Side-chain changes in a nanobody modelled against a phage tail assembly protein

Target, a phage tail assembly protein from Acetobacteraceae (possibly a single domain): MTAPVVNGAATPATTPAASAAVARPDRPTLPAGAEYLADGSVKVTLQYPVEQKSIVNGTPQTEQVGSIVLNRLKGRGITEMLNAQGEGNRIRAMLEASAGMTGPKADALLGDMDGADFLLLSEVASTFLKRGAKTGQSS

Starting nanobody: QVQLVESGGGLVQAGGSLRLSCAASGILLILAISAWYRQDPGKQRALVARIKLAGTTEYDDSVKGRFTISRDNAKNTVHLQMNSLKPEDTAVYYCNALSVVTLKDYWGQGTQVTVSS

The two are predicted to dock like this:
Amino acid sequence: MTAPVVNGAATPATTPAASAAVARPDRPTLPAGAEYLADGSVKVTLQYPVEQKSIVNGTPQTEQVGSIVLNRLKGRGITEMLNAQGEGNRIRAMLEASAGMTGPKADALLGDMDGADFLLLSEVASTFLKRGAKTGQSS
Amino acid sequence: QVQLVESGGGLVQAGGSLRLSCAASGILLILAISAWYRQDPGKQRALVARIKLAGTTEYDDSVKGRFTISRDNAKNTVHLQMNSLKPEDTAVYYCNALSVVTLKDYWGQGTQVTVSS
């Protein structure tokens, strides 16, 4: 009985592809303090948490915001960003759209944030705007 | 109006160093993804190094460990420190900035780097 059959995996469908989900070449590299979540959003941990005060049922509350989850921007978010007046307001609109937050509480959170953390959030959100710009001289 | 002006190129012996500088006006580089590209004759521009808003850097594999990109936010400049230069580093180097505010790329005129054997 000659059994020249190599019986490793008969035909694992695309075994290397199944274990290579993290190796997608078009998925942006994240800075320290940011990590991908399972749904493809990005959690950014703030080095300097922001204190927010609120009123819940007439009672003052204080909470710390230590992280922000950013999502890919949709067309509405891009439109809101481009319609905002002034460079600073456009960056704020980008961050609010990416984080899914609006209104005075969102404005205060971003306004009270440490500048280094603000720039970290801005870097992460801006990576969602790129398609293949590294190859082209776009117009 | 946005201008990017490169300087610091020139002729250098293999093994030497150069420091390229890119001075920006009309745009704040802290609100841009800044990069250096190179162009060989007849080819498309290729990324050499990139620095993002919070300072995250990326390098082409051929220059890792030899080149360093940096940004001086106070002077609104981006630099490329080029060490251990090789003849194959000879190219025109371009400063690039992608504004996250306007979503437009801006380019300098380029500076020649020539590395002789």

The site comprised helical target residues within Ile78–Met94 and Phe118–Leu129, together with loop residues Thr29, Pro31, Lys130 and Thr135–Ser139. Both chains were numbered sequentially, without an antibody numbering scheme. All structures and outcomes came from computational prediction, and none was measured in an assay. Every change was made in the nanobody and compared with the running best, initially the starting design, which the calculation could not place reliably on the target.

Round 1 combined Leu31→Ala in CDR1, Leu53→Asp in CDR2, and Val101→Ile and Asp105→Glu in CDR3, and ranked lower. Neither parent nor variant had a dependable binding mode, so contacts could not explain the result.

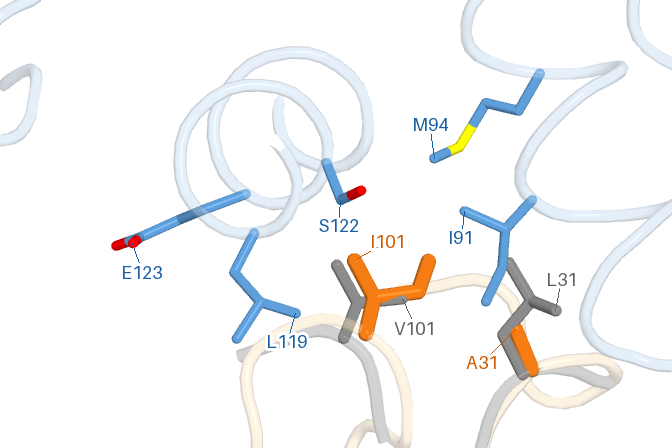
Val101→Ile and Leu31→Ala near target Ile91, Met94 and Leu119, with the old binder laid onto the new pose (old side chains gray, new ones orange, target residues blue). The close-ups each come from a single predicted structure, whose polar contacts are dashed; the description keeps to bonds found in a majority of the models.

Round 2, with Leu31→Tyr, Ala54→Leu (CDR2) and Asp105→Thr, was disfavored by the calculation. Despite the added bulk in two loops, the nanobody's position remained uncertain.

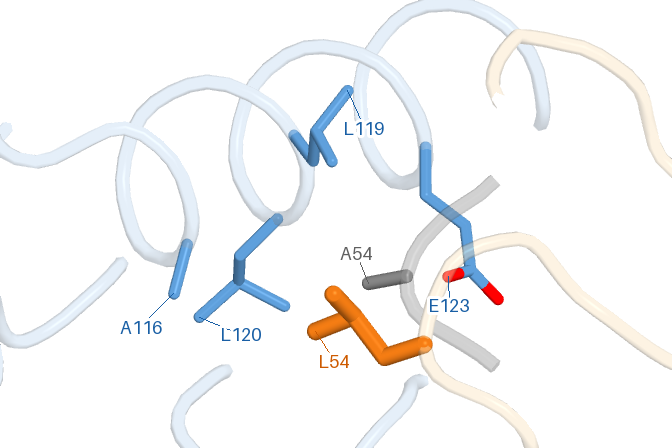
Ala54→Leu with target Ala116, Leu119, Leu120 and Glu123.

In round 3, Arg50→Gln (CDR2), Val101→Trp and Asp105→Thr were predicted to impair binding. Again there was no reliable interface to interpret, and the starting design stayed the running best.

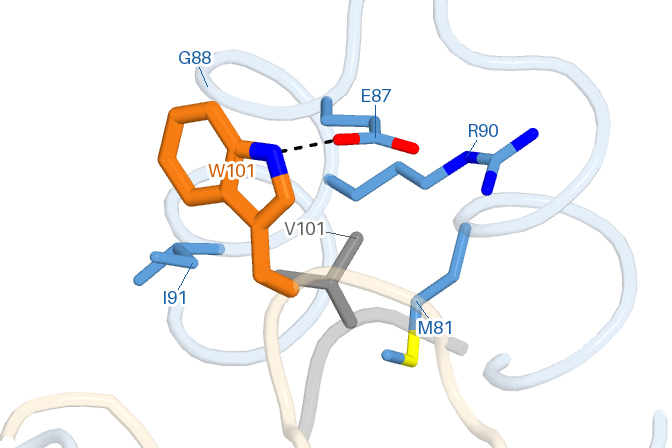
Val101→Trp with target Met81, Glu87, Arg90 and Ile91.

Round 4 made the single change Val101→Pro, which was predicted to improve binding greatly. A well-defined complex appeared, with Pro101 resting against target Glu87 and Ile91 and its backbone hydrogen-bonded to target Arg90. Proline restricts backbone rotation, and it may have held CDR3 in a shape suited to this helical surface. The variant became the running best.

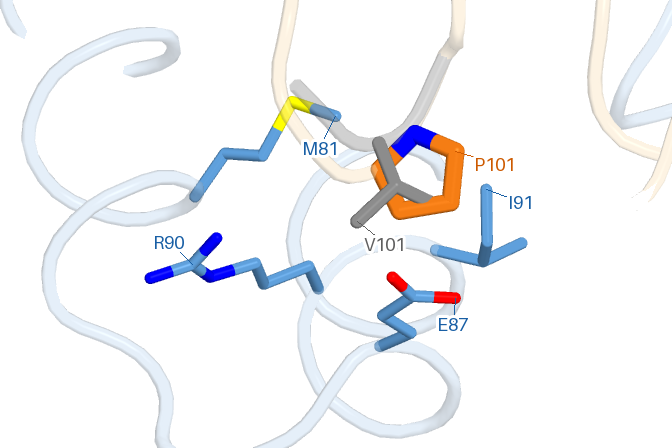
Val101→Pro with target Met81, Glu87, Arg90 and Ile91.

Round 5 introduced Lys52→Asn and Leu53→Tyr in CDR2 along with Pro101→Lys, and ranked far lower. In the parent, Lys52 had hydrogen-bonded to the backbone of target Thr29 and lain against Glu123 and Thr127. Leu53 had contacted target Ser122 and Glu123, bonding to the latter through its own backbone. The variant could no longer be placed with confidence, and with both loops altered, no single change could be blamed.

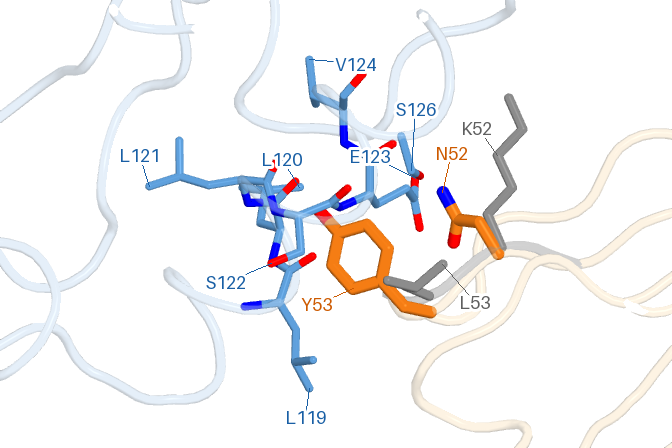
Leu53→Tyr and Lys52→Asn near target Ser122, Glu123 and Ser126, with the variant laid onto the earlier pose.

In round 6, Leu31→Tyr, Lys52→Arg, Gly55→Phe (CDR2) and Pro101→Leu were predicted to destabilize the complex severely. Leu31 had only grazed target Leu119, but the backbone of Gly55 had hydrogen-bonded to target Glu123. No clear binding mode survived, possibly because of crowding or the loss of the proline's constraint.

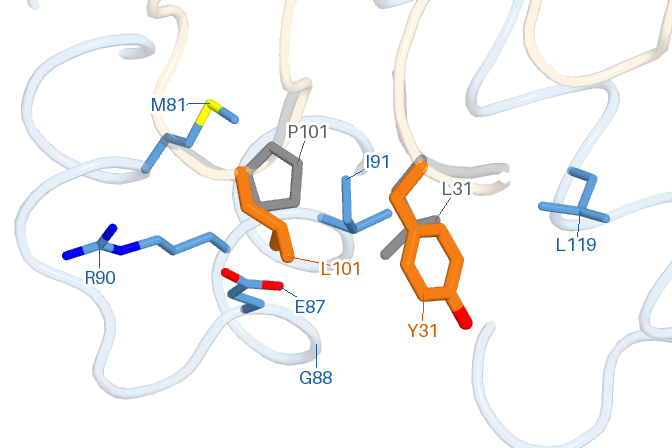
Pro101→Leu and Leu31→Tyr near target Glu87, Arg90, Ile91 and Leu119, with the variant laid onto the earlier pose.

Round 7 combined Ala32→Lys and Ile33→Asp in CDR1 with Pro101→Val, and ranked about level with the running best. Ala32 had lacked a steady partner and Ile33 had only brushed target Ser126 and Lys130, whereas Lys32 formed a salt bridge with target Glu87 and Asp33 formed one with Lys130. The nanobody shifted, setting Val101 against target Met81, Arg90, Ile91 and Met94 and Leu31 against Glu87. However, Ile30 left target Leu119, and the backbones of Leu53 and Gly55 lost their hydrogen bonds to Glu123. Gains and losses apparently cancelled, and the changes were not kept.

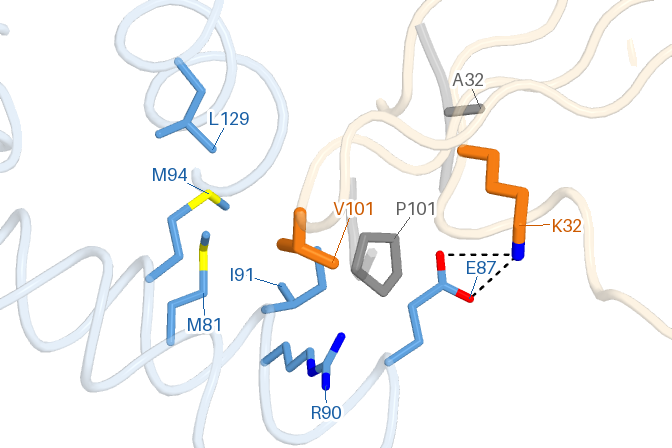
Pro101→Val and Ala32→Lys with target Met81, Glu87, Arg90, Ile91 and Met94.

Round 8 tested Leu31→Gly alone, and the variant was predicted to bind worse. The leucine's light touch on target Leu119 disappeared, leaving the position without a steady contact. Either that small nonpolar contact mattered or glycine made CDR1 too flexible.

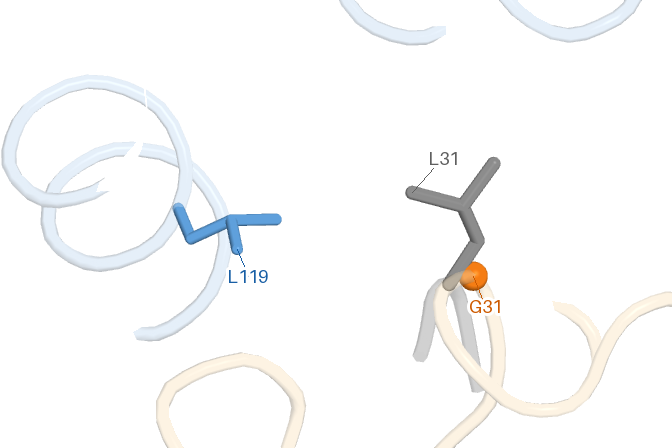
Leu31→Gly with target Leu119.

In round 9, Lys52→Arg with the CDR3 changes Val100→Arg and Pro101→Ile was strongly disfavored by the calculation. Val100 had nestled against target Ile91, Met94 and Ser126, a largely nonpolar patch likely to suit a long, charged side chain poorly. The placement became unreliable, although the other two changes could also have caused this.

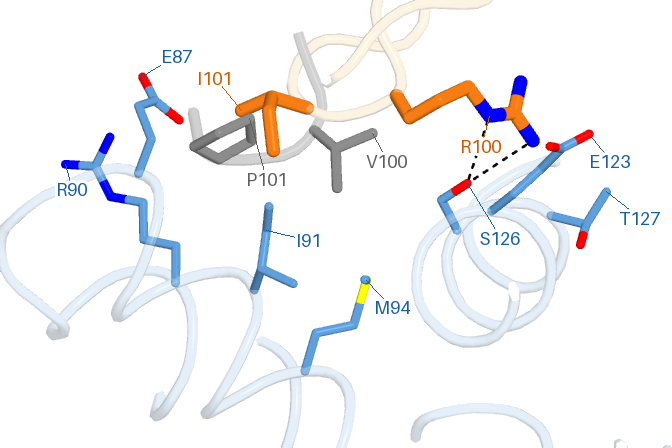
Val100→Arg and Pro101→Ile with target Arg90, Ile91, Met94 and Ser126.

Round 10, Ile30→Leu in CDR1, left predicted binding essentially unchanged. Both isomers lay against target Leu119, suggesting that this contact was indifferent to where the side chain branched. Ile30 was retained.

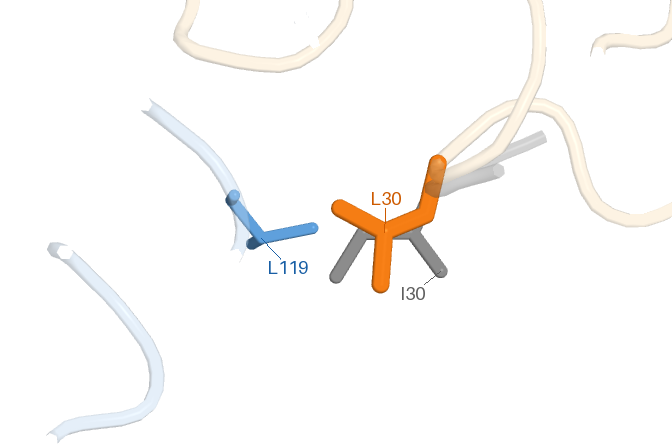
Ile30→Leu with target Leu119.

Round 11 brought together Leu31→Phe, Gly55→Leu and Asp105→Glu, and was predicted to stabilize the complex. Where Leu31 had just reached target Leu119, Phe31 spanned Glu87, Gly88, Ile91 and Leu119. Leu55 gave up the glycine's backbone hydrogen bond and only skimmed target Glu123, while position 105 had no steady contact before or after. Elsewhere, Leu28 gained packing and a backbone hydrogen bond with target Glu87, and Ala54 gained contact with Leu119. A flat, nonpolar ring bridging these helical segments was a plausible cause, though it was not tested alone. All three changes were carried forward.

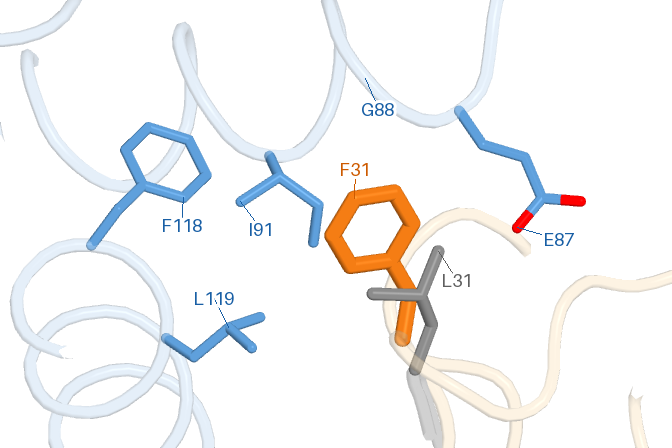
Leu31→Phe with target Glu87, Gly88, Ile91 and Leu119.

In round 12, Ile30→Leu, Phe31→His, Lys52→Tyr and Ala54→Pro ranked far lower. The modelled complex lost its definition. Ala54 had sat against target Leu119, Leu120 and Glu123 with a backbone hydrogen bond to Glu123, which proline, lacking an amide hydrogen, could not donate. Histidine also offered Ile91 and Leu119 a more polar ring, and tyrosine removed a positive charge beside Glu123. Any of these might have contributed, whereas Ile30→Leu had been neutral earlier.

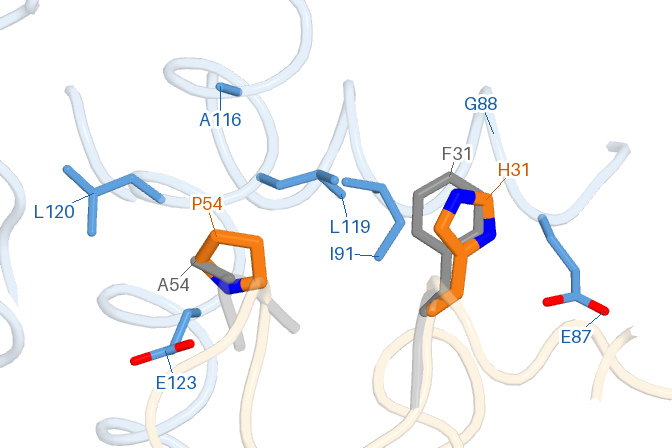
Phe31→His and Ala54→Pro near target Ile91, Leu119, Leu120 and Glu123, with the variant laid onto the earlier pose.

Round 13 combined Leu28→Phe in CDR1, Leu55→Val in CDR2, and Leu98→Trp and Thr102→Val in CDR3, and was favored by the calculation. Leu98 had made no steady contact, but Trp98 reached target Leu129 and Lys130, where an indole could cover both the leucine and the lysine's aliphatic stem. Phe28 preserved the packing and backbone hydrogen bond with target Glu87. Val55 stayed marginal at Glu123, and Val102 brushed only Arg90, where Thr102 had also brushed Leu82. The tryptophan made the clearest new contacts, but its effect was not isolated. This variant became the running best.

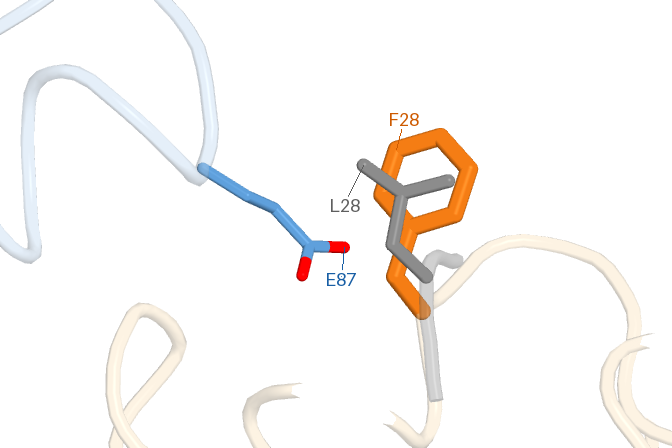
Leu28→Phe with target Glu87.

In round 14, Ile27→Leu (CDR1), Leu53→Val and Pro101→Arg were predicted to impair binding severely. Ile27 had been peripheral at target Glu87, whereas Leu53 had engaged Ser122 and Glu123, and Pro101 had engaged Glu87, Arg90 and Ile91. No dependable arrangement remained. An arginine beside target Arg90 could have been repelled, and valine at 53 may have fitted less well.

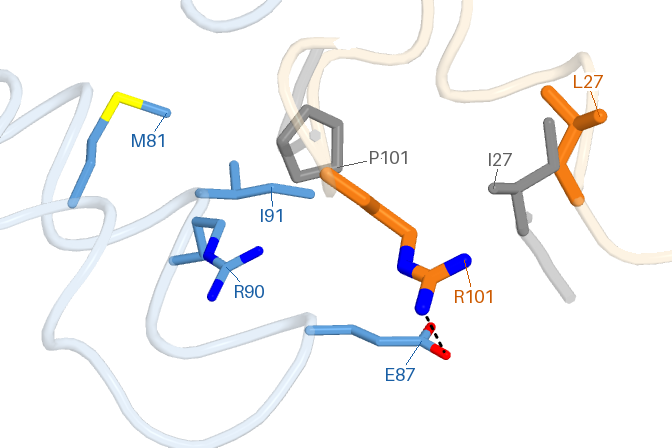
Pro101→Arg and Ile27→Leu with target Met81, Glu87, Arg90 and Ile91.

Round 15 made the reversion Pro101→Val alone and ranked lower. Valine kept the same target neighbors and the backbone hydrogen bond to Arg90. However, Phe28 lost its hydrogen bond to target Glu87, and Phe31 withdrew from Gly88 and Leu119. New framework contacts, from Tyr37 to target Ala133 and Thr135 and from Arg45 to Gly136, evidently did not compensate. Proline therefore seemed to help position the wider interface, although valine had been tolerated in the shifted, salt-bridged arrangement of round 7.

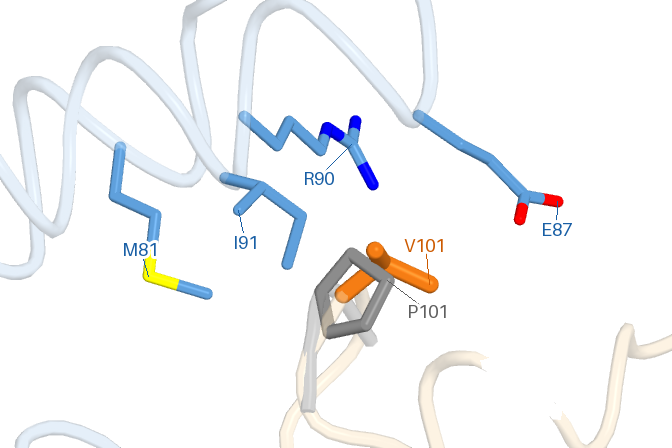
Pro101→Val with target Met81, Glu87, Arg90 and Ile91.

Round 16, Thr56→His in CDR2, made no appreciable difference to the ranking. Histidine maintained the threonine's hydrogen bond to target Glu123 and added packing against Glu123 and target Pro31. The extra contact brought no predicted benefit, and Thr56 was retained.

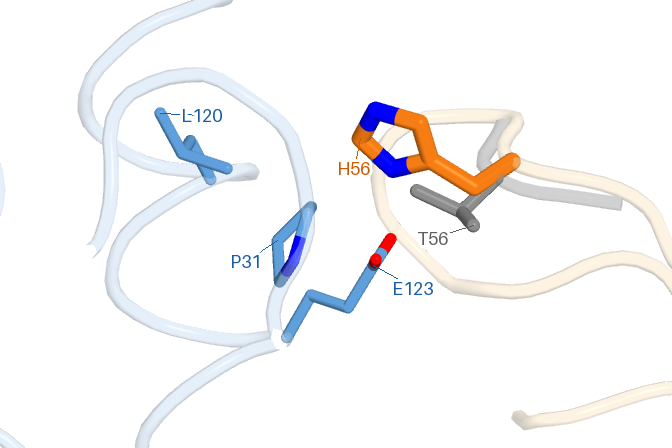
Thr56→His with target Pro31, Leu120 and Glu123.

The best design overall was that of round 13, which had a confidently modelled interface and ranked far above the start. It carried Leu28→Phe, Leu31→Phe, Gly55→Val, Leu98→Trp, Val101→Pro, Thr102→Val and Asp105→Glu.

Final nanobody: QVQLVESGGGLVQAGGSLRLSCAASGIFLIFAISAWYRQDPGKQRALVARIKLAVTTEYDDSVKGRFTISRDNAKNTVHLQMNSLKPEDTAVYYCNAWSVPVLKEYWGQGTQVTVSS

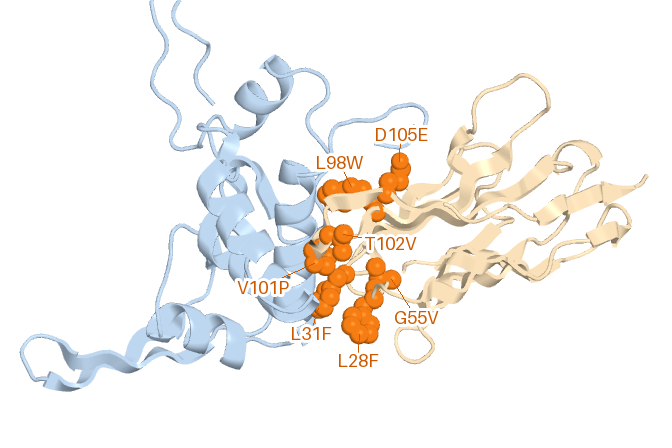
The whole final complex, with the target pale blue, the nanobody pale orange and side chains that differ from the start shown as orange spheres.

Taken together, the predictions favored a binder that covered the target's nonpolar helical surface and hydrogen-bonded through its backbone to target Glu87, Arg90 and Glu123. Proline at nanobody position 101, beside target Arg90 and Ile91, had the most direct support. The favored design surrounded it with nonpolar side chains: Val100 on target Ile91 and Met94, Leu103 on Met81, Leu82 and Leu129, and Trp98 on Leu129 and Lys130. In CDR1 it placed Phe28 against target Glu87, Phe31 between Ile91 and Leu119, and an aliphatic residue at 30, either isoleucine or leucine, on Leu119. In CDR2, Lys52, Leu53, Ala54 and a hydrogen-bonding side chain at 56 gathered around target Glu123.

The predictions argued against glycine at 31 and against simply restoring valine at 101. They also disfavored combinations that put positive charge at 100 or 101, replaced Lys52 or Leu53, or put proline at 54, though individual blame remained uncertain. Added salt bridges gave no net predicted gain when accompanied by a shift that cost the backbone hydrogen bonds from CDR2.